Side-chain swaps in a minibinder against a Paenibacillus core-binding domain protein

A tyrosine near the C-terminus of the target, a core-binding (CB) domain-containing protein from Paenibacillus, stood at one end of a helical surface of leucines and glutamates. A 73-residue minibinder laid two helices against this site. All structures and outcomes were computed rather than measured, with each effect inferred by comparing predicted interfaces.

The target sequence was: MSIPSIENIIKIDFIKYLDNKENPISLRTKQRYLSDINYYVEHYIINSNVINGLDKFFVTRDILSFLNKRKSSTARATVMNFISFLKEYGHLTSIKYLELTDYLKSLRPTIIEKQMQFFTDEQLSFLLNNRIFYSKKDSEEARTLLPLLLILSSQLIFEQDHLIKLNWSDVDLDKKRIRNLRKDSLAYEWINIDDALCQMLIEQRQKTNFITITTPVLTYKGERLDNSKINSLLSILKRKYNLNILKTSTDIQKINRSRILQDLNNSKGATTIEIIKITGLTKNTQLEHALEEYLLNEYSKMSSDI

The starting binder was: EEKEKEKRKEELDKFFEKFLEKFIKRVLKKLRKKQKKNPDGSDDGLSPDEEIKILIKILELLIPAYERLKKKI

Here is the predicted structure of the unmutated complex.
């Protein structure tokens, strides 16, 4: 058996294995795999002396520790590829290979597989209760602009681009409706709004000078919002409100898909047509994410997995 | 004109069929992936019965919306 020069095995044999794979991997991915496996060697092999052979390179306890401590999106793939490499180069028996791969399959993902995140109904209701933003001097923008952003992204399911492009010419306060900014023949031309949003828009209009066809509804220091400013305003929610309440970051897309999912859950899917009439169907990623999550949850109920 | 309406209905049918096919593939892919990470050893992915149940749920969700949209043409 080869002398245990782990560095040479990694730099020569594992690289050769990766280069000869049936499915090509990028240079960046290869570099990430190498970084991950070097981390494993540094923390688990050097301290435990692996001279006895490469069949003992991975220990299940060390795999678990590695996956929990190495916050790399490629860590699990690195372990799987190195196990396969060891098998192909004759360092693992078929029995040991199956033992390690079955163990890896039994583990829950720790970092590398993020599920699409949604707000709960309680979290969404908390975000839309704008009176909780009213307490501090640095919240002047939160009092006037942030609650309006949140309601528009929920009630109208507007994306960031729509929030930026919304002009006063798109708002019809007399009929309590806002022009749908989606160019989709399946969608309504106008979306009805409730009295609360209508009142917020009335108050916002009173602060606006010289309204023309292109005067923006949402402004910061007199200028139309951009993506950077919207993201900055949303970051206030993370800093002000303990992660125990919201638990994750807030972005407009998460509000959109969470609102859609809430409607689907409450109606058991019956509101799908109304949602399509608001959002359209073409190029609507958040509708697709919400539909997928609804269906996955319904499947879990049918299968009773746990 | 009647020919224009029929052509738009045909275009909607083709679009919806393509959307539905892609959507079904994505949902089934995610379900197969979830089972591989959680099951205690049964690794058939989805049984034919489970796939049919998911397809029925997808159709129940989307067909009524599609038919109402087509009706407005």
């Amino acid at each position: 058996m080869s002398i245990p020069s782990i560095e040479n095995i990694i730099k020569i044999d594992f690289i050769k294995y990766l280069d000869n794979k049936e499915n090509p991997i990028s240079l960046r991915t290869k570099q990430r795999y190498l970084s991950d496996i070097n981390y494993y060697v540094e923390h688990y092999i050097i301290n435990s002396n692996v001279i006895n052979g490469l069949d003992k390179f991975f220990v299940t306890r060390d795999i678990l520790s590695f996956l929990n401590k190495r916050k790399s999106s490629t860590a699990r793939a690195t372990v799987m590829n190195f196990i396969s490499f060891l098998k192909e180069y004759g360092h693992l028996t078929s029995i040991k290979y199956l033992e390690l791969t079955d163990y890896l399959k039994s583990l829950r993902p720790t970092i590398i597989e993020k599920q699409m995140q949604f707000f709960t109904d309680e979290q969404l209701s908390f975000l839309l209760n704008n009176r909780i933003f009213y307490s501090k001097k640095d919240s002047e923008e939160a009092r006037t602009l942030l609650p309006l952003l949140l309601i528009l992204s929920s009630q109208l399911i507007f994306e960031q681009d729509h929030l930026i492009k919304l002009n006063w010419s798109d708002v019809d306060l007399d009929k309590k409706r806002i022009r749908n900014l989606r160019k989709d023949s399946l969608a309504y031309e106008w979306i009805n709004i409730d009295d609360a949003l209508c009142q917020m828009l009335i108050e916002q209009r009173q602060k606006t000078n010289f309204i023309t066809i292109t005067t923006p509804v949402l402004t910061y220091k007199g200028e139309r919002l951009d993506n950077s400013k919207i993201n900055s305003l949303l970051s206030i929610l993370k800093r002000k409100y303990n992660l125990n309440i919201l638990k994750t970051s807030t972005d407009i897309q998460k509000i959109n898909r969470s609102r859609i999912l809430q409607d689907l859950n409450n109606s058991k899917g019956a509101t799908t047509i109304e949602i399509i009439k608001i959002t359209g169907l073409t190029k609507n990623t958040q509708l697709e994410h919400a539909l997928e999550e609804y269906l996955l949850n319904e499947y879990s109920k049918m299968s009773s997995d746990i | 004109e009647e020919k224009e309406k029929e052509k738009r209905k045909e275009e909607l049918d083709k679009f919806f069929e393509k959307f539905l096919e892609k959507f079904i593939k994505r949902v089934l892919k995610k379900l197969r992936k979830k089972q591989k990470k959680n099951p205690d050893g049964s690794d058939d992915g989805l049984s034919p019965d489970e796939e049919i149940k998911i397809l029925i749920k997808i159709l129940e969700l989307l067909i009524p919306a599609y038919e109402r949209l087509k009706k407005k043409i």

Each mutant was built on, and compared with, the incumbent, the best design up to that point. All swaps were in the binder.

R68K altered an arginine in the second helix that rested on target Ile273. The swap was predicted to leave binding essentially unchanged and was not kept. Lysine met the same isoleucine, suggesting that either aliphatic stem could serve.

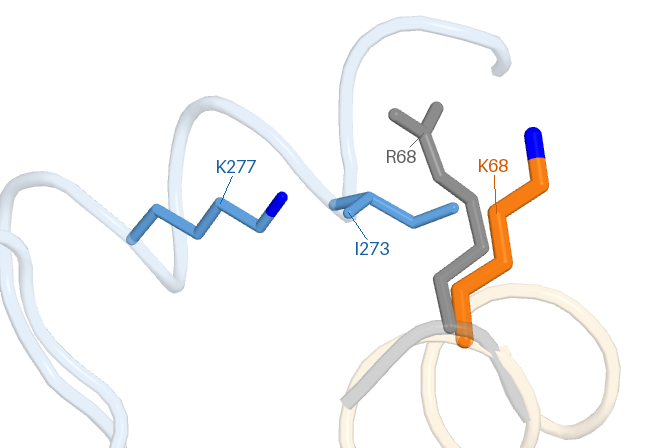
R68K beside target Ile273 and Lys277, with the old side chain in gray, the new one in orange and target residues in blue. Only one of the repeated predictions is pictured each time, with dashes for its possible hydrogen bonds; some don't hold up in repeat predictions, and the text doesn't count them.

F15R replaced a first-helix phenylalanine that lay against target Leu281 and Thr282. This mutant outperformed the starting design in silico and became the incumbent. Arg15 formed a salt bridge with target Asp184, hydrogen-bonded to Thr282 and touched Leu186. A long, charged side chain probably suited this partly polar patch, although binder Lys33 lost its salt bridge to target Glu113.

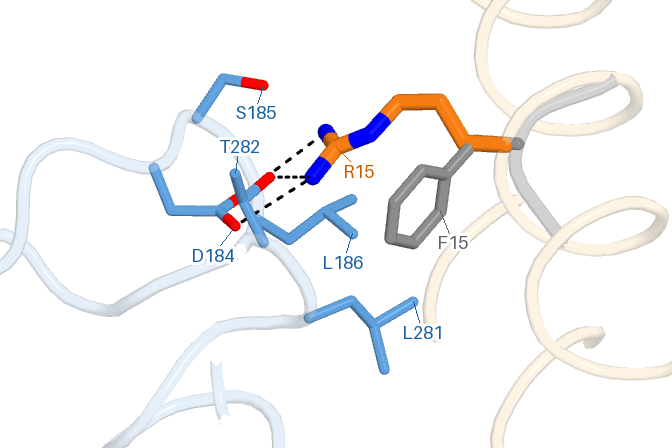
F15R with target Asp184, Ser185, Leu186, Leu281 and Thr282, the old binder laid onto the new pose.

K37E reversed the charge of a loop lysine that had no lasting target contact in the incumbent. It was predicted to weaken binding greatly, and the mutant could not be placed reliably. No lost contact explained the result.

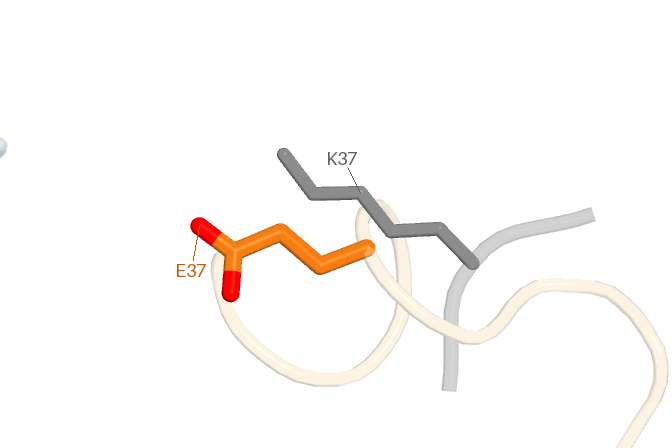
K37E laid onto the earlier pose, with no target residue close enough to draw.

L31I+Q35Y changed a first-helix leucine touching target Leu296 and Tyr299, and a loop glutamine that by then had no steady partner. The pair was predicted to stabilize the complex substantially, and both swaps were carried forward. Ile31 kept the leucine's contacts, Tyr35 settled against target Tyr299, and binder Val27 reached target Leu295. Better nonpolar packing was a plausible cause, but neither swap could be credited alone.

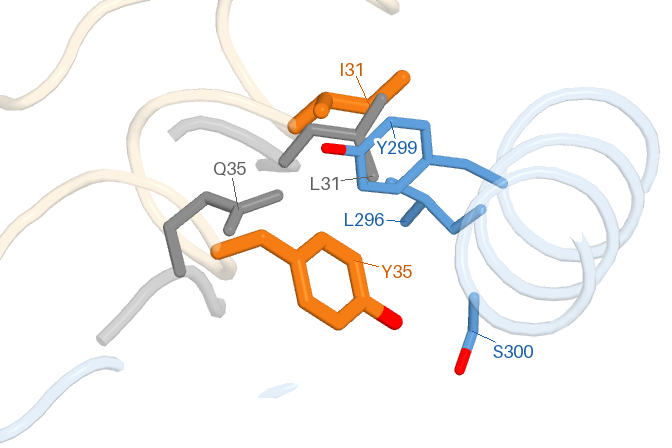
L31I+Q35Y with target Leu296, Tyr299 and Ser300.

P64N+Y66K replaced two second-helix residues, neither in steady contact with the target. The mutant performed about as well as the incumbent in silico and was set aside. It adopted a different pose, in which Asn64 grazed target Glu288 and Lys66 grazed target Leu295, apparently to no net advantage.

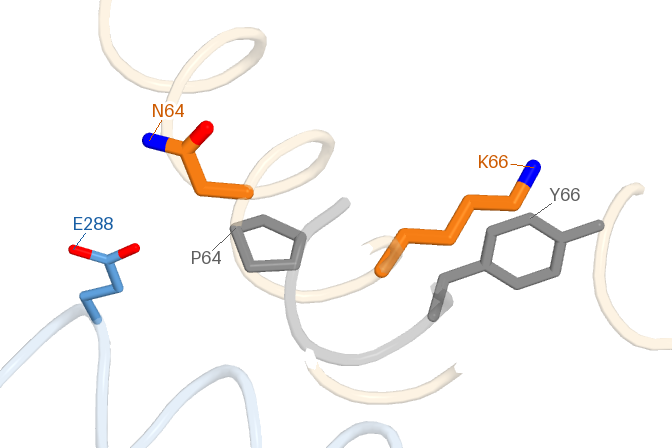
P64N+Y66K with target Glu288, the old binder laid onto the new pose.

D40F+A65W put aromatic rings in place of a loop aspartate that brushed target Arg108 and a second-helix alanine seated against target Thr272 and Ile273. The result was expected to be a far weaker binder, and no dependable pose emerged. Tryptophan may have been too large for the alanine's niche, though the loop swap could also have contributed.

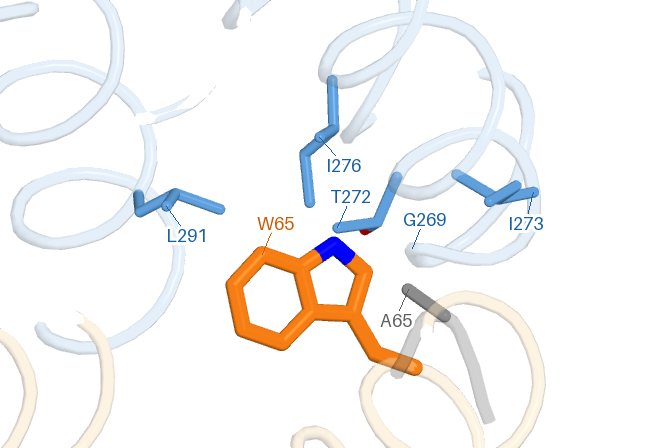
A65W laid onto the earlier pose, with target Gly269, Thr272, Ile273, Ile276 and Leu291.

E11K reversed a first-helix charge that had no regular target partner. It was expected neither to help nor to hurt, so the incumbent stood. Lys11 also stayed clear of the target, while binder Arg15 traded its contact with target Leu186 for a hydrogen bond to Ser185, perhaps an even exchange.

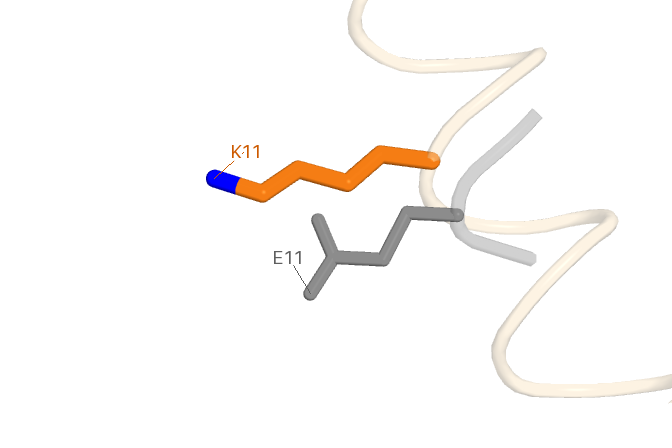
E11K, with no target residue close enough to draw.

R26S+L61I removed a first-helix arginine salt-bridged to target Glu288 and Glu292, and a second-helix leucine nestled among target Gly269, Leu291, Tyr294 and Leu295. The mutant underperformed badly in silico. In its altered pose, Ser26 only skimmed target Ala270, and Ile61 lay on target Leu287, Glu288 and Leu291. Lost charge pairing, the branched shape of isoleucine, or both may have dislodged the helices.

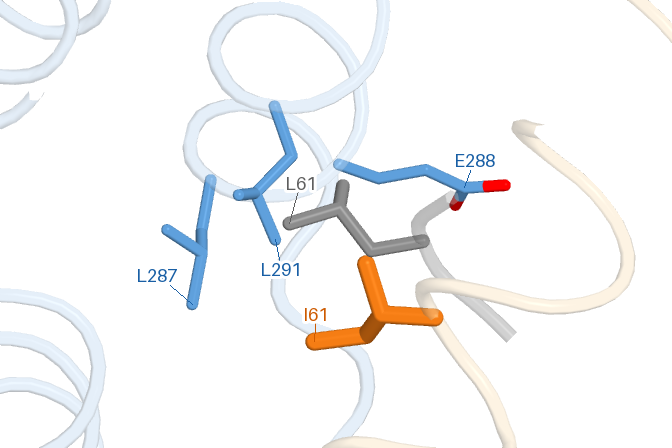
L61I with target Leu287, Glu288 and Leu291, the old binder laid onto the new pose.

R26H+I54V changed the same bridging arginine and shortened a second-helix isoleucine that leaned on target Tyr299. These swaps were predicted to destabilize the complex severely, leaving its geometry uncertain. Histidine, shorter and mostly uncharged, would probably pair poorly with the glutamates, and valine would cover less of the tyrosine, but the effects were not separated.

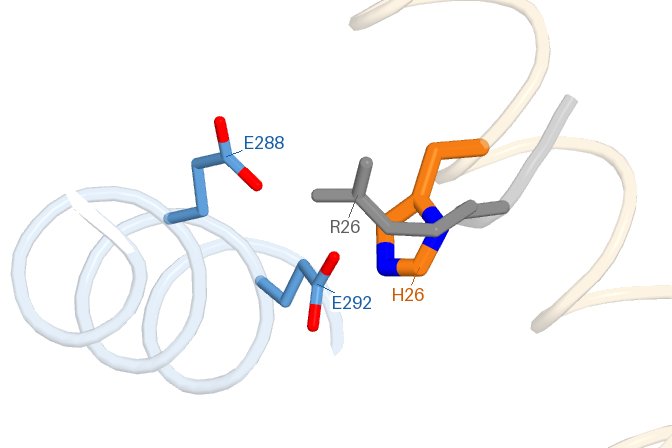
R26H laid onto the earlier pose, with target Glu288 and Glu292.

Y35E+L61A took away the loop ring lying on target Tyr299 and trimmed the leucine that met target Gly269, Leu291, Tyr294 and Leu295. The combination was expected to hurt greatly. No trustworthy pose was found, possibly because nonpolar surface had been stripped from two parts of the interface at once.

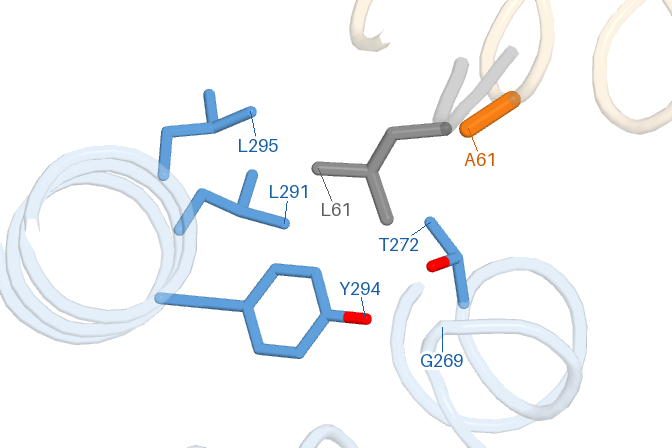
L61A laid onto the earlier pose, with target Gly269, Thr272, Leu291, Tyr294 and Leu295.

L12A+P39L shortened a first-helix leucine resting on target Leu186 and replaced a loop proline at the fringe of target Arg108 and Pro109. Much weaker binding was predicted. The pose shifted, with Leu39 against Arg108 and Ala12 scarcely reaching Leu186. Binder Arg15 and Leu62 gained contacts, but Val27 left target Leu295 and Glu50 lost its hydrogen bond to target Tyr299, losses that may have outweighed the gains.

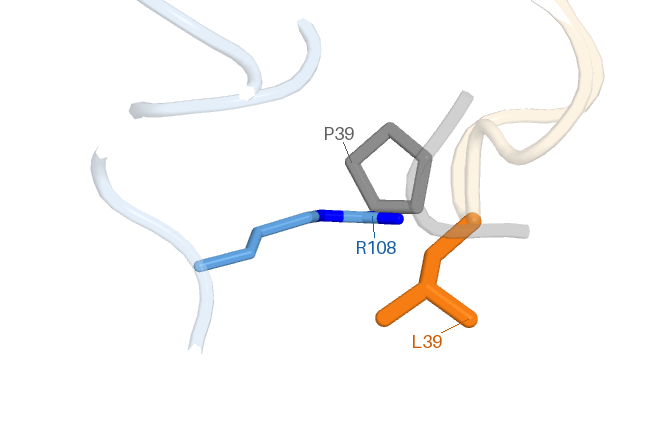
P39L with target Arg108, the old binder laid onto the new pose.

R26F+K33L made two first-helix residues nonpolar: the arginine paired with target Glu288 and Glu292, and a lysine in faint contact with target Glu113. In silico, the mutant underperformed by a wide margin. The binder sat differently, with Phe26 on target Ala270 and Leu33 lacking a steady partner. Loss of the arginine's salt bridges was again a likely cause, although position 26 was never changed alone.

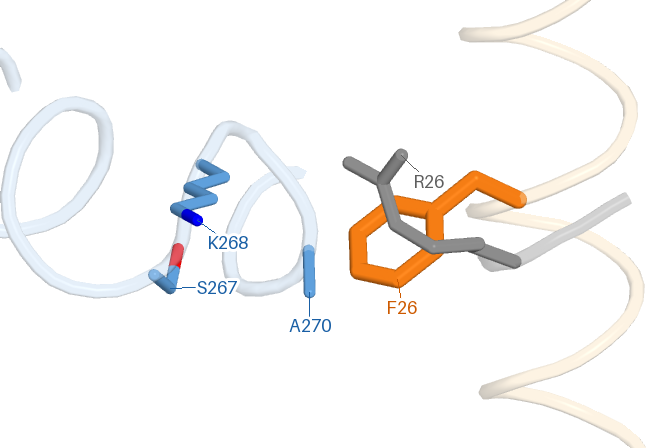
R26F with target Ser267, Lys268 and Ala270, the old binder laid onto the new pose.

E11K+E50K reversed the charges of the unengaged Glu11 and of a second-helix glutamate hydrogen-bonded to target Tyr299. The pair was predicted to strengthen binding, and this mutant became the incumbent. Lys50 hydrogen-bonded to the backbone of target Tyr299 and Met302, lying along both as well as Ser303 and Ser304. As the pose shifted, binder Phe16 and Phe19 gained contacts with target Leu281 and Thr282, respectively, while Arg15 lost its earlier partners. Since Lys11 remained unengaged and had been neutral alone, E50K probably supplied the gain, its amine suiting the backbone carbonyls exposed where the target helix ended.

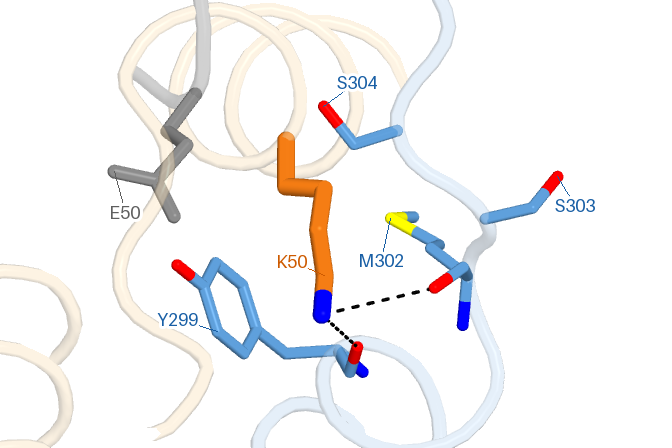
E50K with target Tyr299, Met302, Ser303 and Ser304.

K37E+E51A changed the loop lysine, still without a steady partner, and a second-helix glutamate that just reached target Tyr299. The swaps were predicted to destabilize the complex markedly. Neither position changed its contacts, though binder Arg15 regained target Asp184 and Phe19 left target Thr282. These small changes hardly explained the outcome, which echoed that of K37E alone.

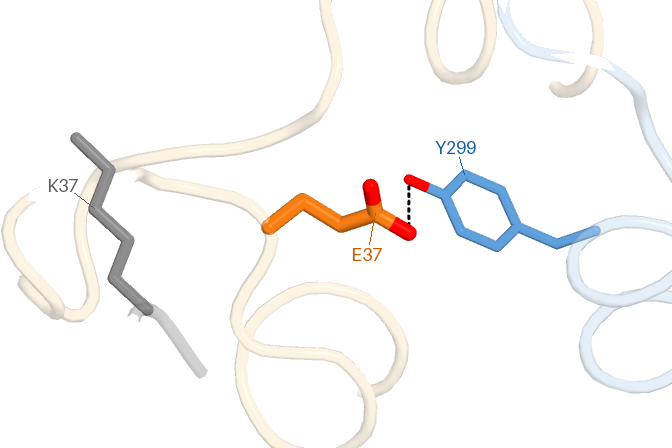
K37E with target Tyr299, the old binder laid onto the new pose.

S47Q+K72E replaced a loop serine hydrogen-bonded to target Tyr299 and Ser304, and a second-helix lysine that lay against and hydrogen-bonded to target Tyr188. Predicted binding was about the same, and neither swap was retained. Gln47 only brushed the serine's partners, whereas Glu72 preserved both interactions with Tyr188, suggesting that this contact did not need a positive charge.

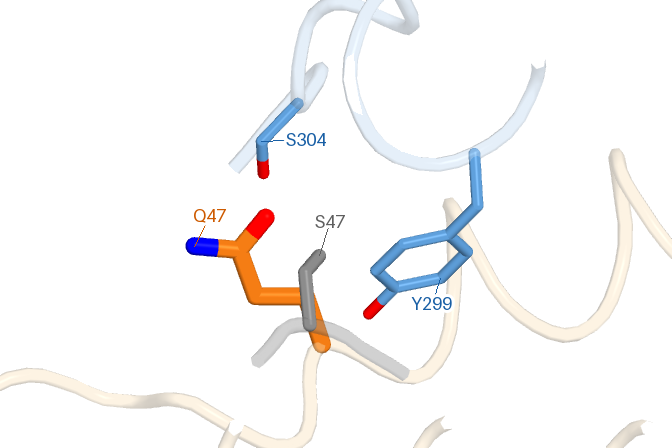
S47Q with target Tyr299 and Ser304.

K34I replaced a lysine at the end of the first helix that made no persistent target contact. This mutant was expected to be a much weaker binder. Ile34 lightly touched target Leu296, and binder Arg15 recovered its bonds to target Asp184 and Thr282, but binder Phe16, Phe19 and Arg26 each lost packing. The cost may therefore have arisen indirectly, along the helix.

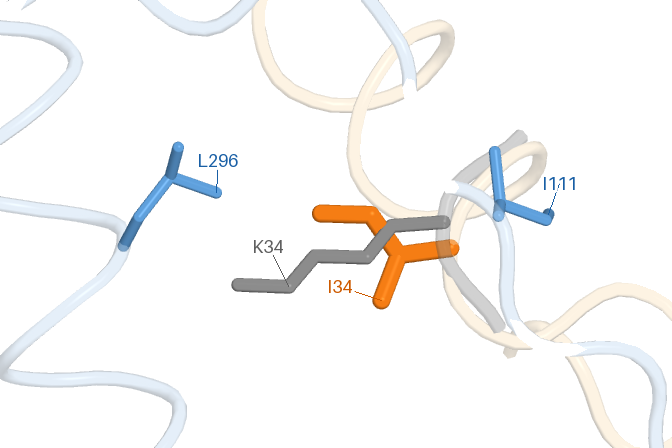
K34I with target Ile111 and Leu296, the old binder laid onto the new pose.

The best design overall carried E11K+F15R+L31I+Q35Y+E50K. Its interface was confidently modelled, and it was expected to be a far stronger binder than the starting design.

Its sequence was: EEKEKEKRKEKLDKRFEKFLEKFIKRVLKKIRKKYKKNPDGSDDGLSPDKEIKILIKILELLIPAYERLKKKI

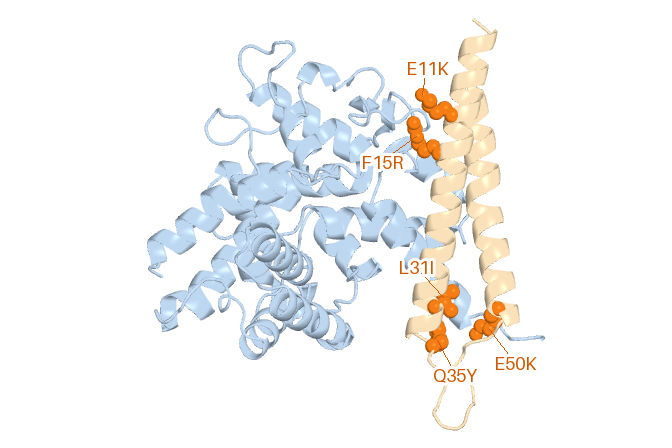
The whole final complex, with the target in pale blue, the binder in pale orange and side chains that differ from the start as orange spheres.

The predictions favored nonpolar cover for the target helix from Leu291 to Tyr299, supplied by binder Phe23, Val27, Ile31, Tyr35, Ile54, Ile58 and Leu61. Binder Phe16 and Phe19 extended that cover to target Leu281, and Ala65 and Leu69 to target Ile273. Around it they favored long, positive side chains: Arg26, Lys30 and Lys57 for target Glu288, Glu292 and Glu298, and Lys50 for the backbone at the helix end. Arginine at binder position 15 was expected to help when introduced, though it finished near the like-charged target Lys283 without its earlier bonds.

The predictions disfavored glutamate at binder position 37 and isoleucine at 34, even though the lysines there had no steady partners. On the less direct evidence of paired swaps, they also argued against replacing Arg26 or Leu61, shrinking Leu12 or Ile54, making Tyr35 acidic, and putting a bulky ring in place of Ala65.